The target is a bacterial protein containing a YjdM C-terminal domain. Its site pairs a lysine-rich loop with nearby strands that offer hydrophobic and acidic side chains. The binder is an antibody Fv.

Target: MAVVDVNGVELQSGDNIVVIKDLKLKGSKNSVKQGTKAKIRLTKNENEVECKLDKLGTVVLKTEFIRKA

Starting design: VH: EVQLVQSGAEVKKPGASVKVSCKASGYTFTDGFMHWVRQAPGQGLEWIGGIFLEYGVKVYRRKFQGRVTMTADTSTSTVYMELSSLRSEDTAVYYCARQDDSGGLDVWGQGTLVTVSS VL: DVQVTQSPSSLSASVGDRVTITCRSSQSLLDDDGNNLFSWYLHKPGKAPQLLIYEASKRASGVPDRFSGSGSGTDFTLTISSLQPEDFATYYCMQNYASPNTFGQGTKVEIK

Predicted complex (target, then binder):
Amino acid sequence: MAVVDVNGVELQSGDNIVVIKDLKLKGSKNSVKQGTKAKIRLTKNENEVECKLDKLGTVVLKTEFIRKA
Amino acid sequence: EVQLVQSGAEVKKPGASVKVSCKASGYTFTDGFMHWVRQAPGQGLEWIGGIFLEYGVKVYRRKFQGRVTMTADTSTSTVYMELSSLRSEDTAVYYCARQDDSGGLDVWGQGTLVTVSS
Amino acid sequence: DVQVTQSPSSLSASVGDRVTITCRSSQSLLDDDGNNLFSWYLHKPGKAPQLLIYEASKRASGVPDRFSGSGSGTDFTLTISSLQPEDFATYYCMQNYASPNTFGQGTKVEIK
Repeated sequence: MAVVDVNGVELQSGDNIVVIKDLKLKGSKNSVKQGTKAKIRLTKNENEVECKLDKLGTVVLKTEFIRKA
Repeated sequence: EVQLVQSGAEVKKPGASVKVSCKASGYTFTDGFMHWVRQAPGQGLEWIGGIFLEYGVKVYRRKFQGRVTMTADTSTSTVYMELSSLRSEDTAVYYCARQDDSGGLDVWGQGTLVTVSS
Repeated sequence: DVQVTQSPSSLSASVGDRVTITCRSSQSLLDDDGNNLFSWYLHKPGKAPQLLIYEASKRASGVPDRFSGSGSGTDFTLTISSLQPEDFATYYCMQNYASPNTFGQGTKVEIK
């Protein structure tokens, strides 16, 4: 199964993506803000991607919250 | 009232995987951040990672990246941590812990001993 | 990674003693609201850790007032004003300012 962004566009490791929604992280002073850009790596889960974000380190985001840049 | 109840002890061989469950009760499951912390024999506490339950955002300590997977099942209010490619140094008691809005880990599970031996 | 370093590694004390444990962070743990993202835990063998102090100085629910936390930014202290028999345990500090969250290496408080 292909890993696709919120719009159904196929993703590959090394692609750049944009976060499409503010993701407020309860219990943390940090958030993942809409417009955040990152380079991704695919995981075993077709509904998720992995990336590095400032102050959060390595995070996993659901593909429904990202679009291919 | 607020409780985290973990699955029972596991014995595994090197190279296997283990999946530990953590069932929450007494609070709104999706409002929290669930941490996983371990303690190997004779060692201190080591943070593994956590999951922000509302949006399913996961953070992992780099040394566990690629070997750890955290998931949640909202219908059963249960968080899971799976650790793969087990080594003897992964022998530890594994805890889940809830973070409240203050940043403290105020509720802990009872711990799950995972033993990895040949 | 943010490092937190506890001192001492262990200590011996008698019931009734005043005990202090220090923790130093490699960077400031103050957030934009002026809160320290820093906490102290008590851990006894065979039991889950217990939150003692959050935001550097606030006692968690049910924690006796002989436990107090102080400090800000990079330097933090846990004080037990009069040690009780149930206080012999290992104590950990933790920062949750930045990922990965990190614990100090622990301070074992033993009966003299």

Structures and outcomes here are computed, not measured, and each effect comes from comparing predicted interfaces. Binder residues carry H: or L: for the heavy or light chain, and target residues have no prefix. Numbering runs sequentially along each chain and follows no antibody scheme.

At the start, CDR-H2 lies against Leu23, Leu25, Leu61 and Phe65, while CDR-H1 and CDR-H3 meet the loop at Lys26 and Gly27. The light chain reaches Lys29, Lys55 and Leu56. Each trial makes a mutation in the parent, the best design so far, and is compared with it.

Trial 1 changes H:lysine 58 to arginine, and predicted binding is much weaker. In CDR-H2, H:Lys58 forms a salt bridge with Glu48, rests against Val60 and shares a backbone hydrogen bond with it. Arginine keeps all of these, so the contacts do not explain the loss. The lysine stays.

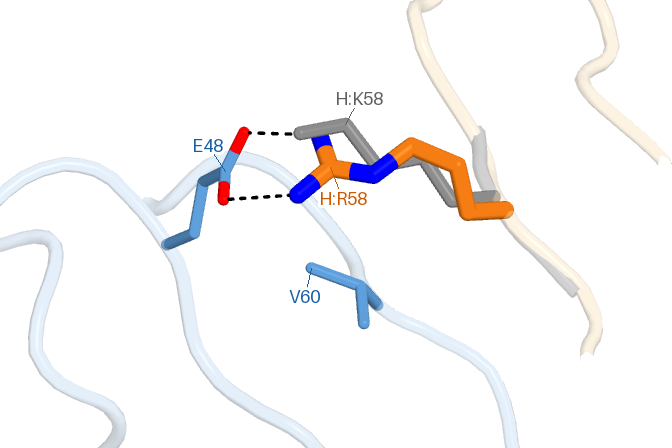
H:lysine 58 to arginine beside Glu48 and Val60, with the old side chain gray, the new one orange and target residues blue. The close-ups each come from a single predicted structure, whose polar contacts are dashed; the discussion ignores those that don't recur across predictions.

In trial 2, H:phenylalanine 33 to asparagine is expected to enhance affinity. The CDR-H1 ring only grazes Lys26, whereas asparagine hydrogen-bonds to that residue's backbone. H:Val57 also gains contact with Leu23. A small amide probably suits this exposed main chain better than a ring that cannot make the bond. This variant becomes the parent.

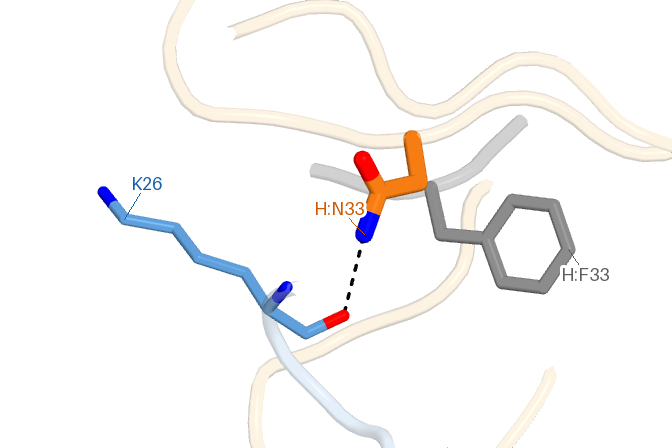
H:phenylalanine 33 to asparagine, shown with Lys26.

Trial 3, H:tyrosine 55 to isoleucine, is predicted to be damaging. The CDR-H2 tyrosine spans Lys21, Leu23 and Phe65, but isoleucine reaches only Leu23. H:Asn33 and H:Gln99 also lose their hydrogen bonds to the loop. New contacts elsewhere, including a salt bridge from H:Glu54 to Lys26, apparently do not compensate, and tyrosine is retained.

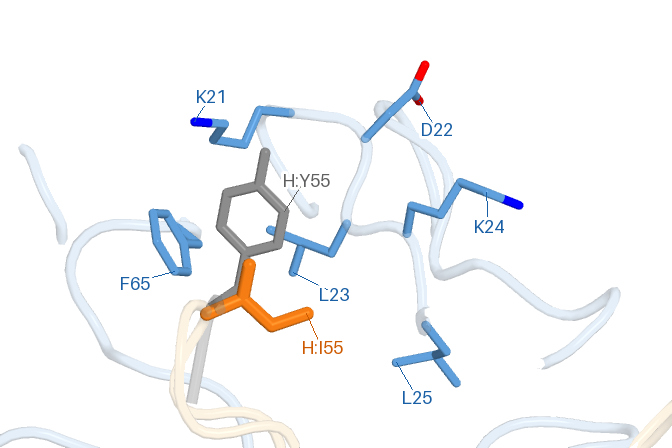
H:tyrosine 55 to isoleucine, with Lys21 through Leu25 and Phe65.

Trial 4 takes L:aspartate 32 to isoleucine, leaving predicted binding about the same. The CDR-L1 aspartate touches Lys29, while isoleucine makes no lasting contact with the target. That touch seems to contribute little. The parent is unchanged.

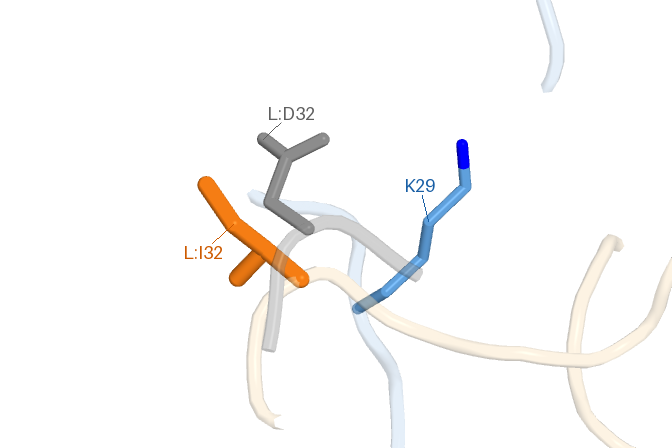
L:aspartate 32 to isoleucine, shown with Lys29.

With H:lysine 58 to methionine, in trial 5, predicted binding is weaker. Methionine preserves the packing and backbone hydrogen bond with Val60 but has no charge to pair with Glu48. The missing salt bridge plausibly outweighs a new contact between L:Tyr97 and Lys29. Charge cannot be the whole story, however, since arginine keeps the bridge and still fares badly. Lysine remains.

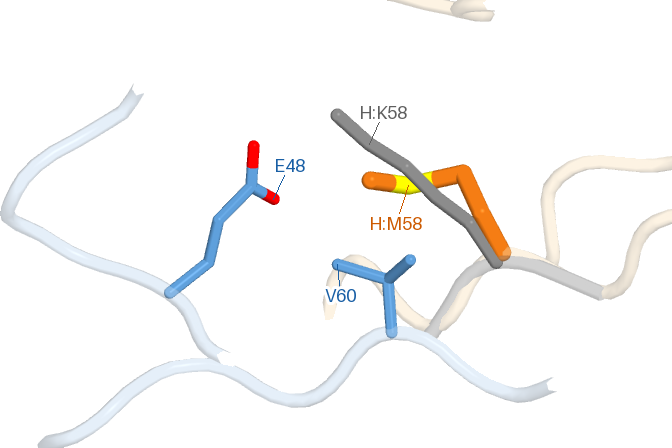
H:lysine 58 to methionine, with Glu48 and Val60.

In trial 6, L:aspartate 32 to glutamate is predicted to be tolerated, with no clear gain. The longer acid gives up Lys29 and finds no stable partner, and H:Gln99 loses its hold on Gly27. As with isoleucine, the side chain here appears to matter little, and the mutation is not kept.

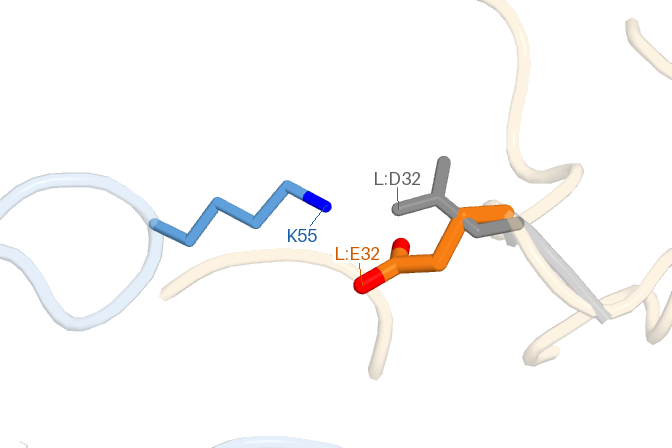
L:aspartate 32 to glutamate with Lys55, the old binder superimposed on the new pose.

Trial 7 changes L:tyrosine 97 to histidine, and expected affinity is essentially unchanged. The CDR-L3 tyrosine hydrogen-bonds to Lys55 and, through its backbone, to Asn30. Histidine instead lies against Lys29 and hydrogen-bonds to it. Elsewhere, H:Glu54 gains a salt bridge with Lys26 and the L:Leu30 backbone bonds to Lys29, while L:Ser99 loses its backbone bond to Lys55. The exchanges seem to cancel, and the parent stands.

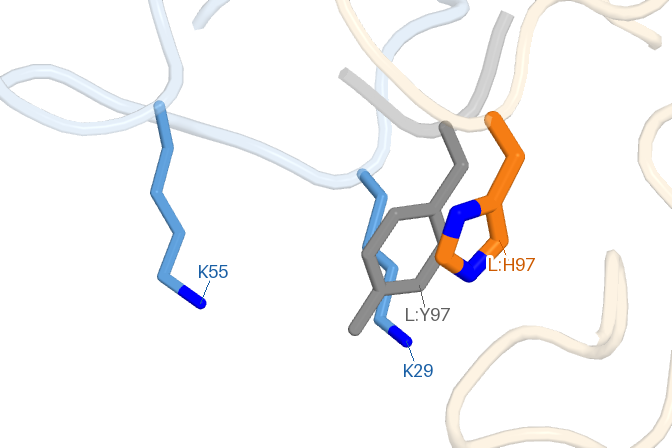
L:tyrosine 97 to histidine, with Lys29 and Lys55.

Trial 8, L:leucine 37 to tryptophan, is predicted to be advantageous. From CDR-L1, leucine reaches only Lys29, but tryptophan covers Gly27, Ser28 and Lys29. L:Tyr97 also settles against Lys29. Glycine and serine leave a loop's backbone accessible, which probably lets the broad, flat indole lie along it. The mutation joins H:Asn33 in the new parent.

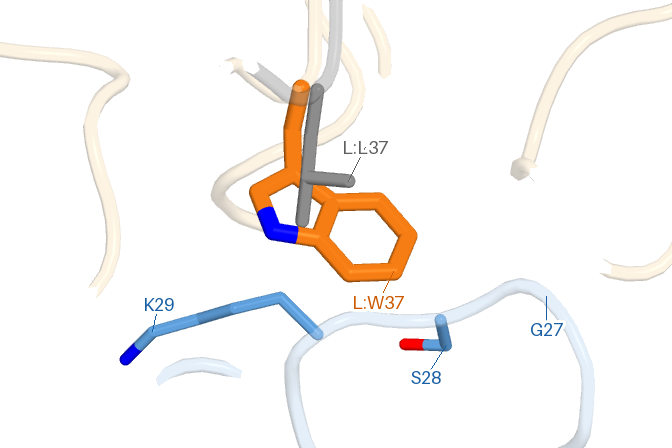
L:leucine 37 to tryptophan, with Gly27, Ser28 and Lys29.

In trial 9, H:phenylalanine 52 to methionine is expected to reduce affinity sharply. The CDR-H2 ring touches both Leu25 and Ser28, and methionine keeps only Leu25. Although hydrophobic, a flexible chain seems a poor substitute for a rigid aromatic face here. It is set aside.

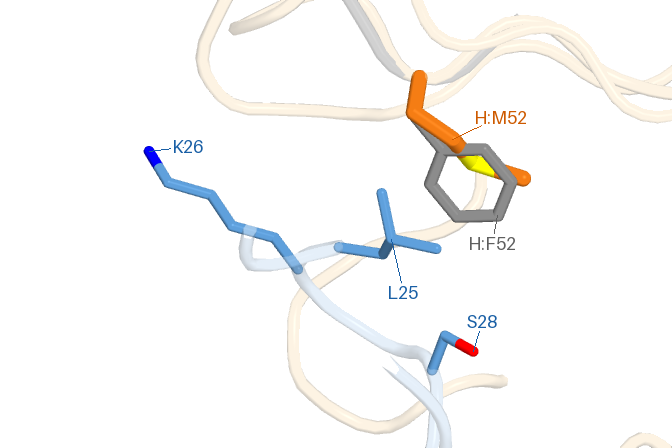
H:phenylalanine 52 to methionine, with Leu25, Lys26 and Ser28.

Trial 10 repeats H:tyrosine 55 to isoleucine, now in the parent carrying L:Trp37, and predicted binding is far weaker. Contacts with Lys21 and Phe65 again disappear, leaving only Leu23. This time nothing is lost elsewhere, which points more directly to the reach of the tyrosine ring. Tyrosine stays.

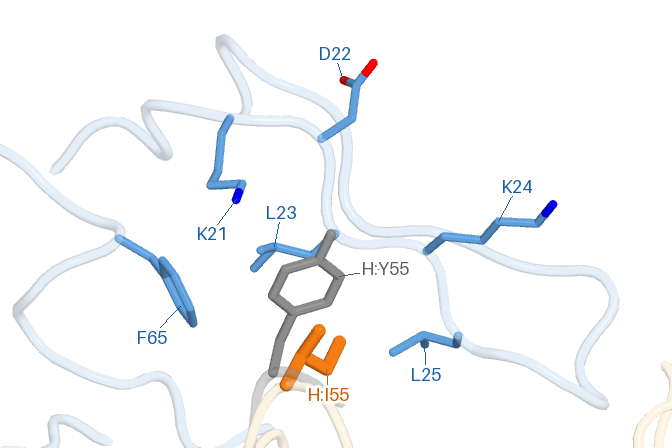
H:tyrosine 55 to isoleucine, shown with Lys21 through Leu25 and Phe65.

Trial 11, H:phenylalanine 52 to threonine, is predicted to be severely damaging. Threonine holds Leu25 but loses Ser28, and the backbone hydrogen bond between framework residue H:Tyr60 and Thr58 also goes. Together with the methionine result, this suggests that the position favors a ring's size and shape. Phenylalanine is kept.

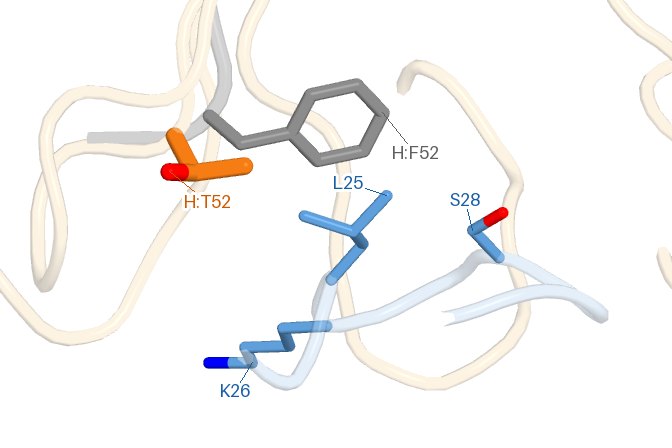
H:phenylalanine 52 to threonine, with Leu25, Lys26 and Ser28.

Trial 12 takes L:tryptophan 37 to glutamate and is expected to reduce affinity. Coverage shrinks from Gly27, Ser28 and Lys29 to Lys29 alone. L:Tyr97 trades its Lys29 contact for a hydrogen bond to Lys55, and H:Asp31 gains a salt bridge with Lys26. An acid looks attractive beside a lysine-rich loop, yet this glutamate forms no salt bridge itself, and the lost surface probably dominates. The parent keeps tryptophan.

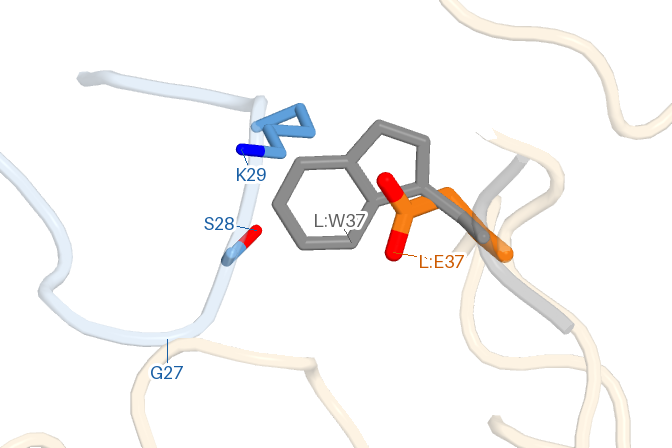
L:tryptophan 37 to glutamate, with Gly27, Ser28 and Lys29.

In trial 13, L:serine 99 to leucine is predicted to be roughly neutral. The CDR-L3 serine hydrogen-bonds to the backbones of Lys55 and Leu56 and touches Leu56. Leucine drops those bonds but still meets Leu56, adding packing and a backbone hydrogen bond with Asn30. L:Asp31 gains a salt bridge with Lys29 and H:Gln65 reaches Lys52, while H:Phe52 loses Ser28 and L:Tyr97 its bond to Asn30. Gains and losses apparently balance, and serine stays.

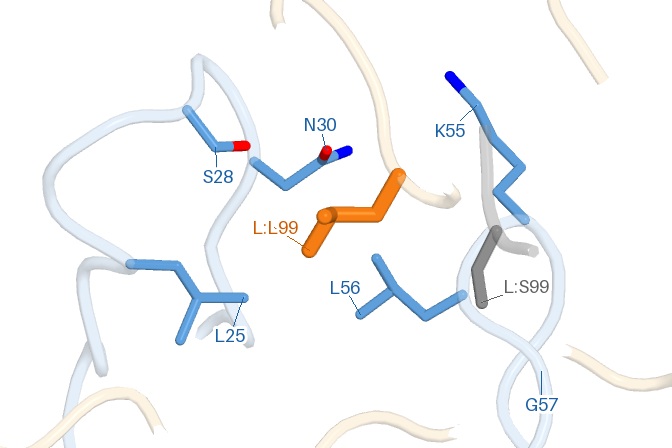
L:serine 99 to leucine, with Leu25, Ser28, Asn30 and Lys55 through Gly57.

With L:tryptophan 37 to arginine, in trial 14, predicted binding is weaker. Arginine merely brushes Gly27 and Lys29, where the indole lies snugly. H:Gln99 loses its hydrogen bond to Gly27, though H:Asp31 gains a salt bridge with Lys26. Since leucine and both charged residues trail tryptophan, broad coverage looks like the deciding property. The mutation is dropped.

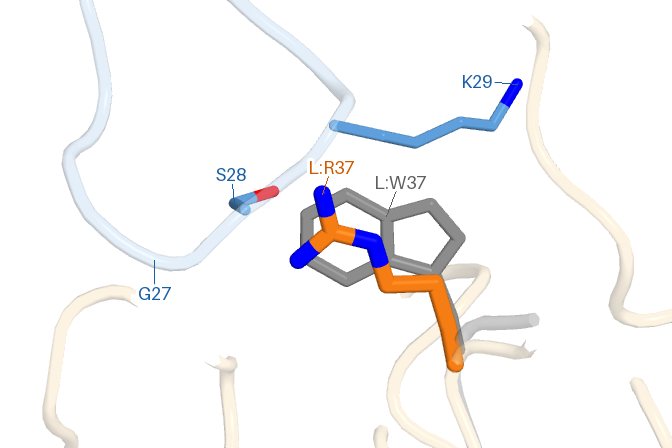
L:tryptophan 37 to arginine, with Gly27, Ser28 and Lys29.

Trial 15, H:glutamine 99 to glutamate, is expected to reduce affinity greatly. The CDR-H3 glutamine sits against Gly27 and hydrogen-bonds to its backbone, while glutamate stays in contact without the bond. A carboxylate cannot donate a hydrogen bond as an amide does, and an unpaired charge held against the loop may be costly. Glutamine is retained.

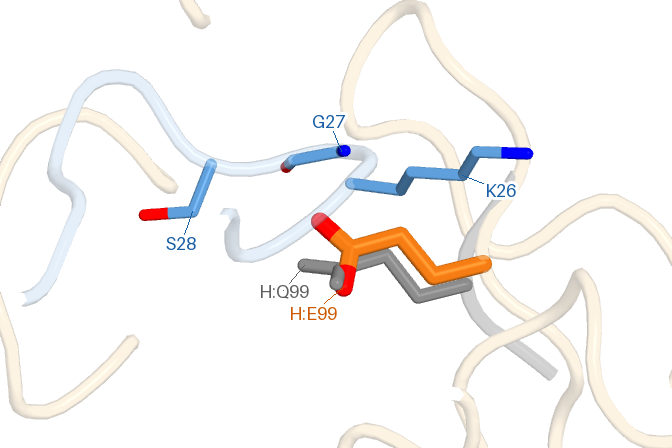
H:glutamine 99 to glutamate, with Lys26, Gly27 and Ser28.

Trial 16 changes L:alanine 98 to aspartate, and predicted binding is stronger. The CDR-L3 alanine scarcely reaches Asn30 and Lys55. Aspartate hydrogen-bonds to Asn30 and lies against Lys55, forming a salt bridge with it. This acid probably helps because it has specific partners within reach. It is carried into the new parent.

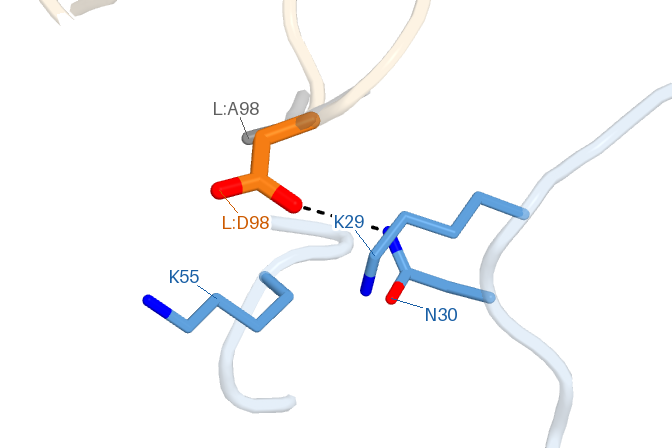
L:alanine 98 to aspartate, with Lys29, Asn30 and Lys55.

In trial 17, H:glutamine 99 to serine is predicted to be tolerated, with little change either way. Serine loses both the packing and the hydrogen bond at Gly27. That bond therefore seems dispensable, and the glutamate penalty more likely comes from the added charge, although the two trials have different parents. Serine is not adopted.

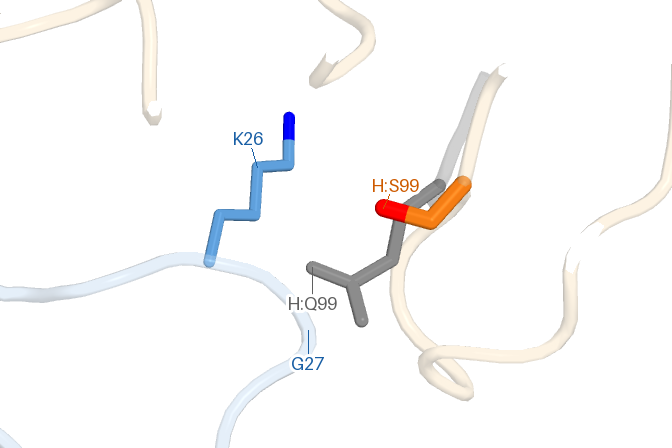
H:glutamine 99 to serine, with Lys26 and Gly27.

Trial 18 takes H:valine 57 to phenylalanine, and predicted binding is much weaker. The CDR-H2 valine nestles among Leu23, Leu25 and Leu61. Phenylalanine keeps Leu25 and Leu61 and adds Val32 and Val59, but it loses Leu23, and H:Tyr55 loses Lys21. Despite its new contacts, the ring may be too bulky to sit here without disturbing its neighbors. Valine stays.

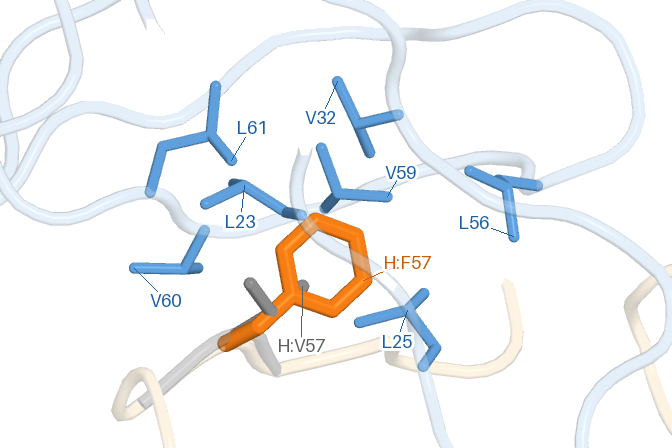
H:valine 57 to phenylalanine, with Leu23, Leu25, Val32, Leu56 and Val59 through Leu61.

The best design of the series is the variant from trial 16. It combines H:phenylalanine 33 to asparagine, L:leucine 37 to tryptophan and L:alanine 98 to aspartate. Its predicted binding is far stronger than that of the starting design, and its interface is modelled with confidence.

Final design: VH: EVQLVQSGAEVKKPGASVKVSCKASGYTFTDGNMHWVRQAPGQGLEWIGGIFLEYGVKVYRRKFQGRVTMTADTSTSTVYMELSSLRSEDTAVYYCARQDDSGGLDVWGQGTLVTVSS VL: DVQVTQSPSSLSASVGDRVTITCRSSQSLLDDDGNNWFSWYLHKPGKAPQLLIYEASKRASGVPDRFSGSGSGTDFTLTISSLQPEDFATYYCMQNYDSPNTFGQGTKVEIK

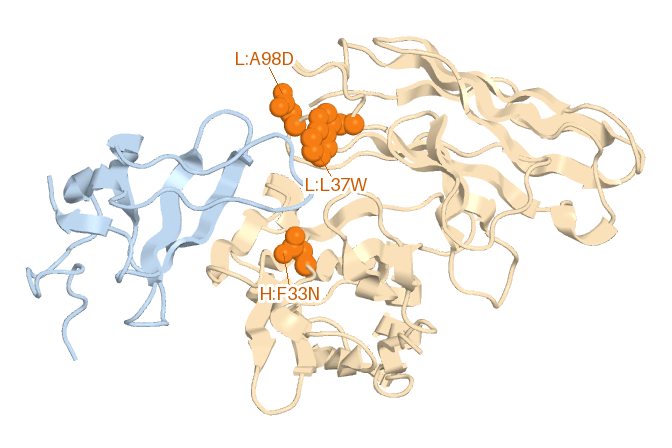
The whole final complex, with the target pale blue, the binder pale orange and side chains that differ from the start as orange spheres.

Against this target, the predictions favor a closely fitted CDR-H2. That means aromatic rings at H:52 and H:55, a compact hydrophobic residue at H:57 among the target's leucines, and lysine at H:58 facing Glu48. Backbone hydrogen bonds from H:Lys58 and H:Tyr60 run along the target's strand, and H:Gln65 bonds to Glu50 and Thr58, though neither framework position is varied here. Around the loops, the predictions favor a small amide at H:33 for the Lys26 backbone, tryptophan at L:37 across Gly27 to Lys29, and aspartate at L:98 for Asn30 and Lys55. Positions L:32, L:97 and L:99 tolerate the substitutions tried, and H:99 accepts either glutamine or serine.

The predictions disfavor non-aromatic replacements at H:52 and H:55, a bulky ring at H:57, arginine or methionine at H:58, either charge at L:37, and glutamate at H:99. Even on a site this rich in lysine, an added acid is expected to help only where it can reach a partner.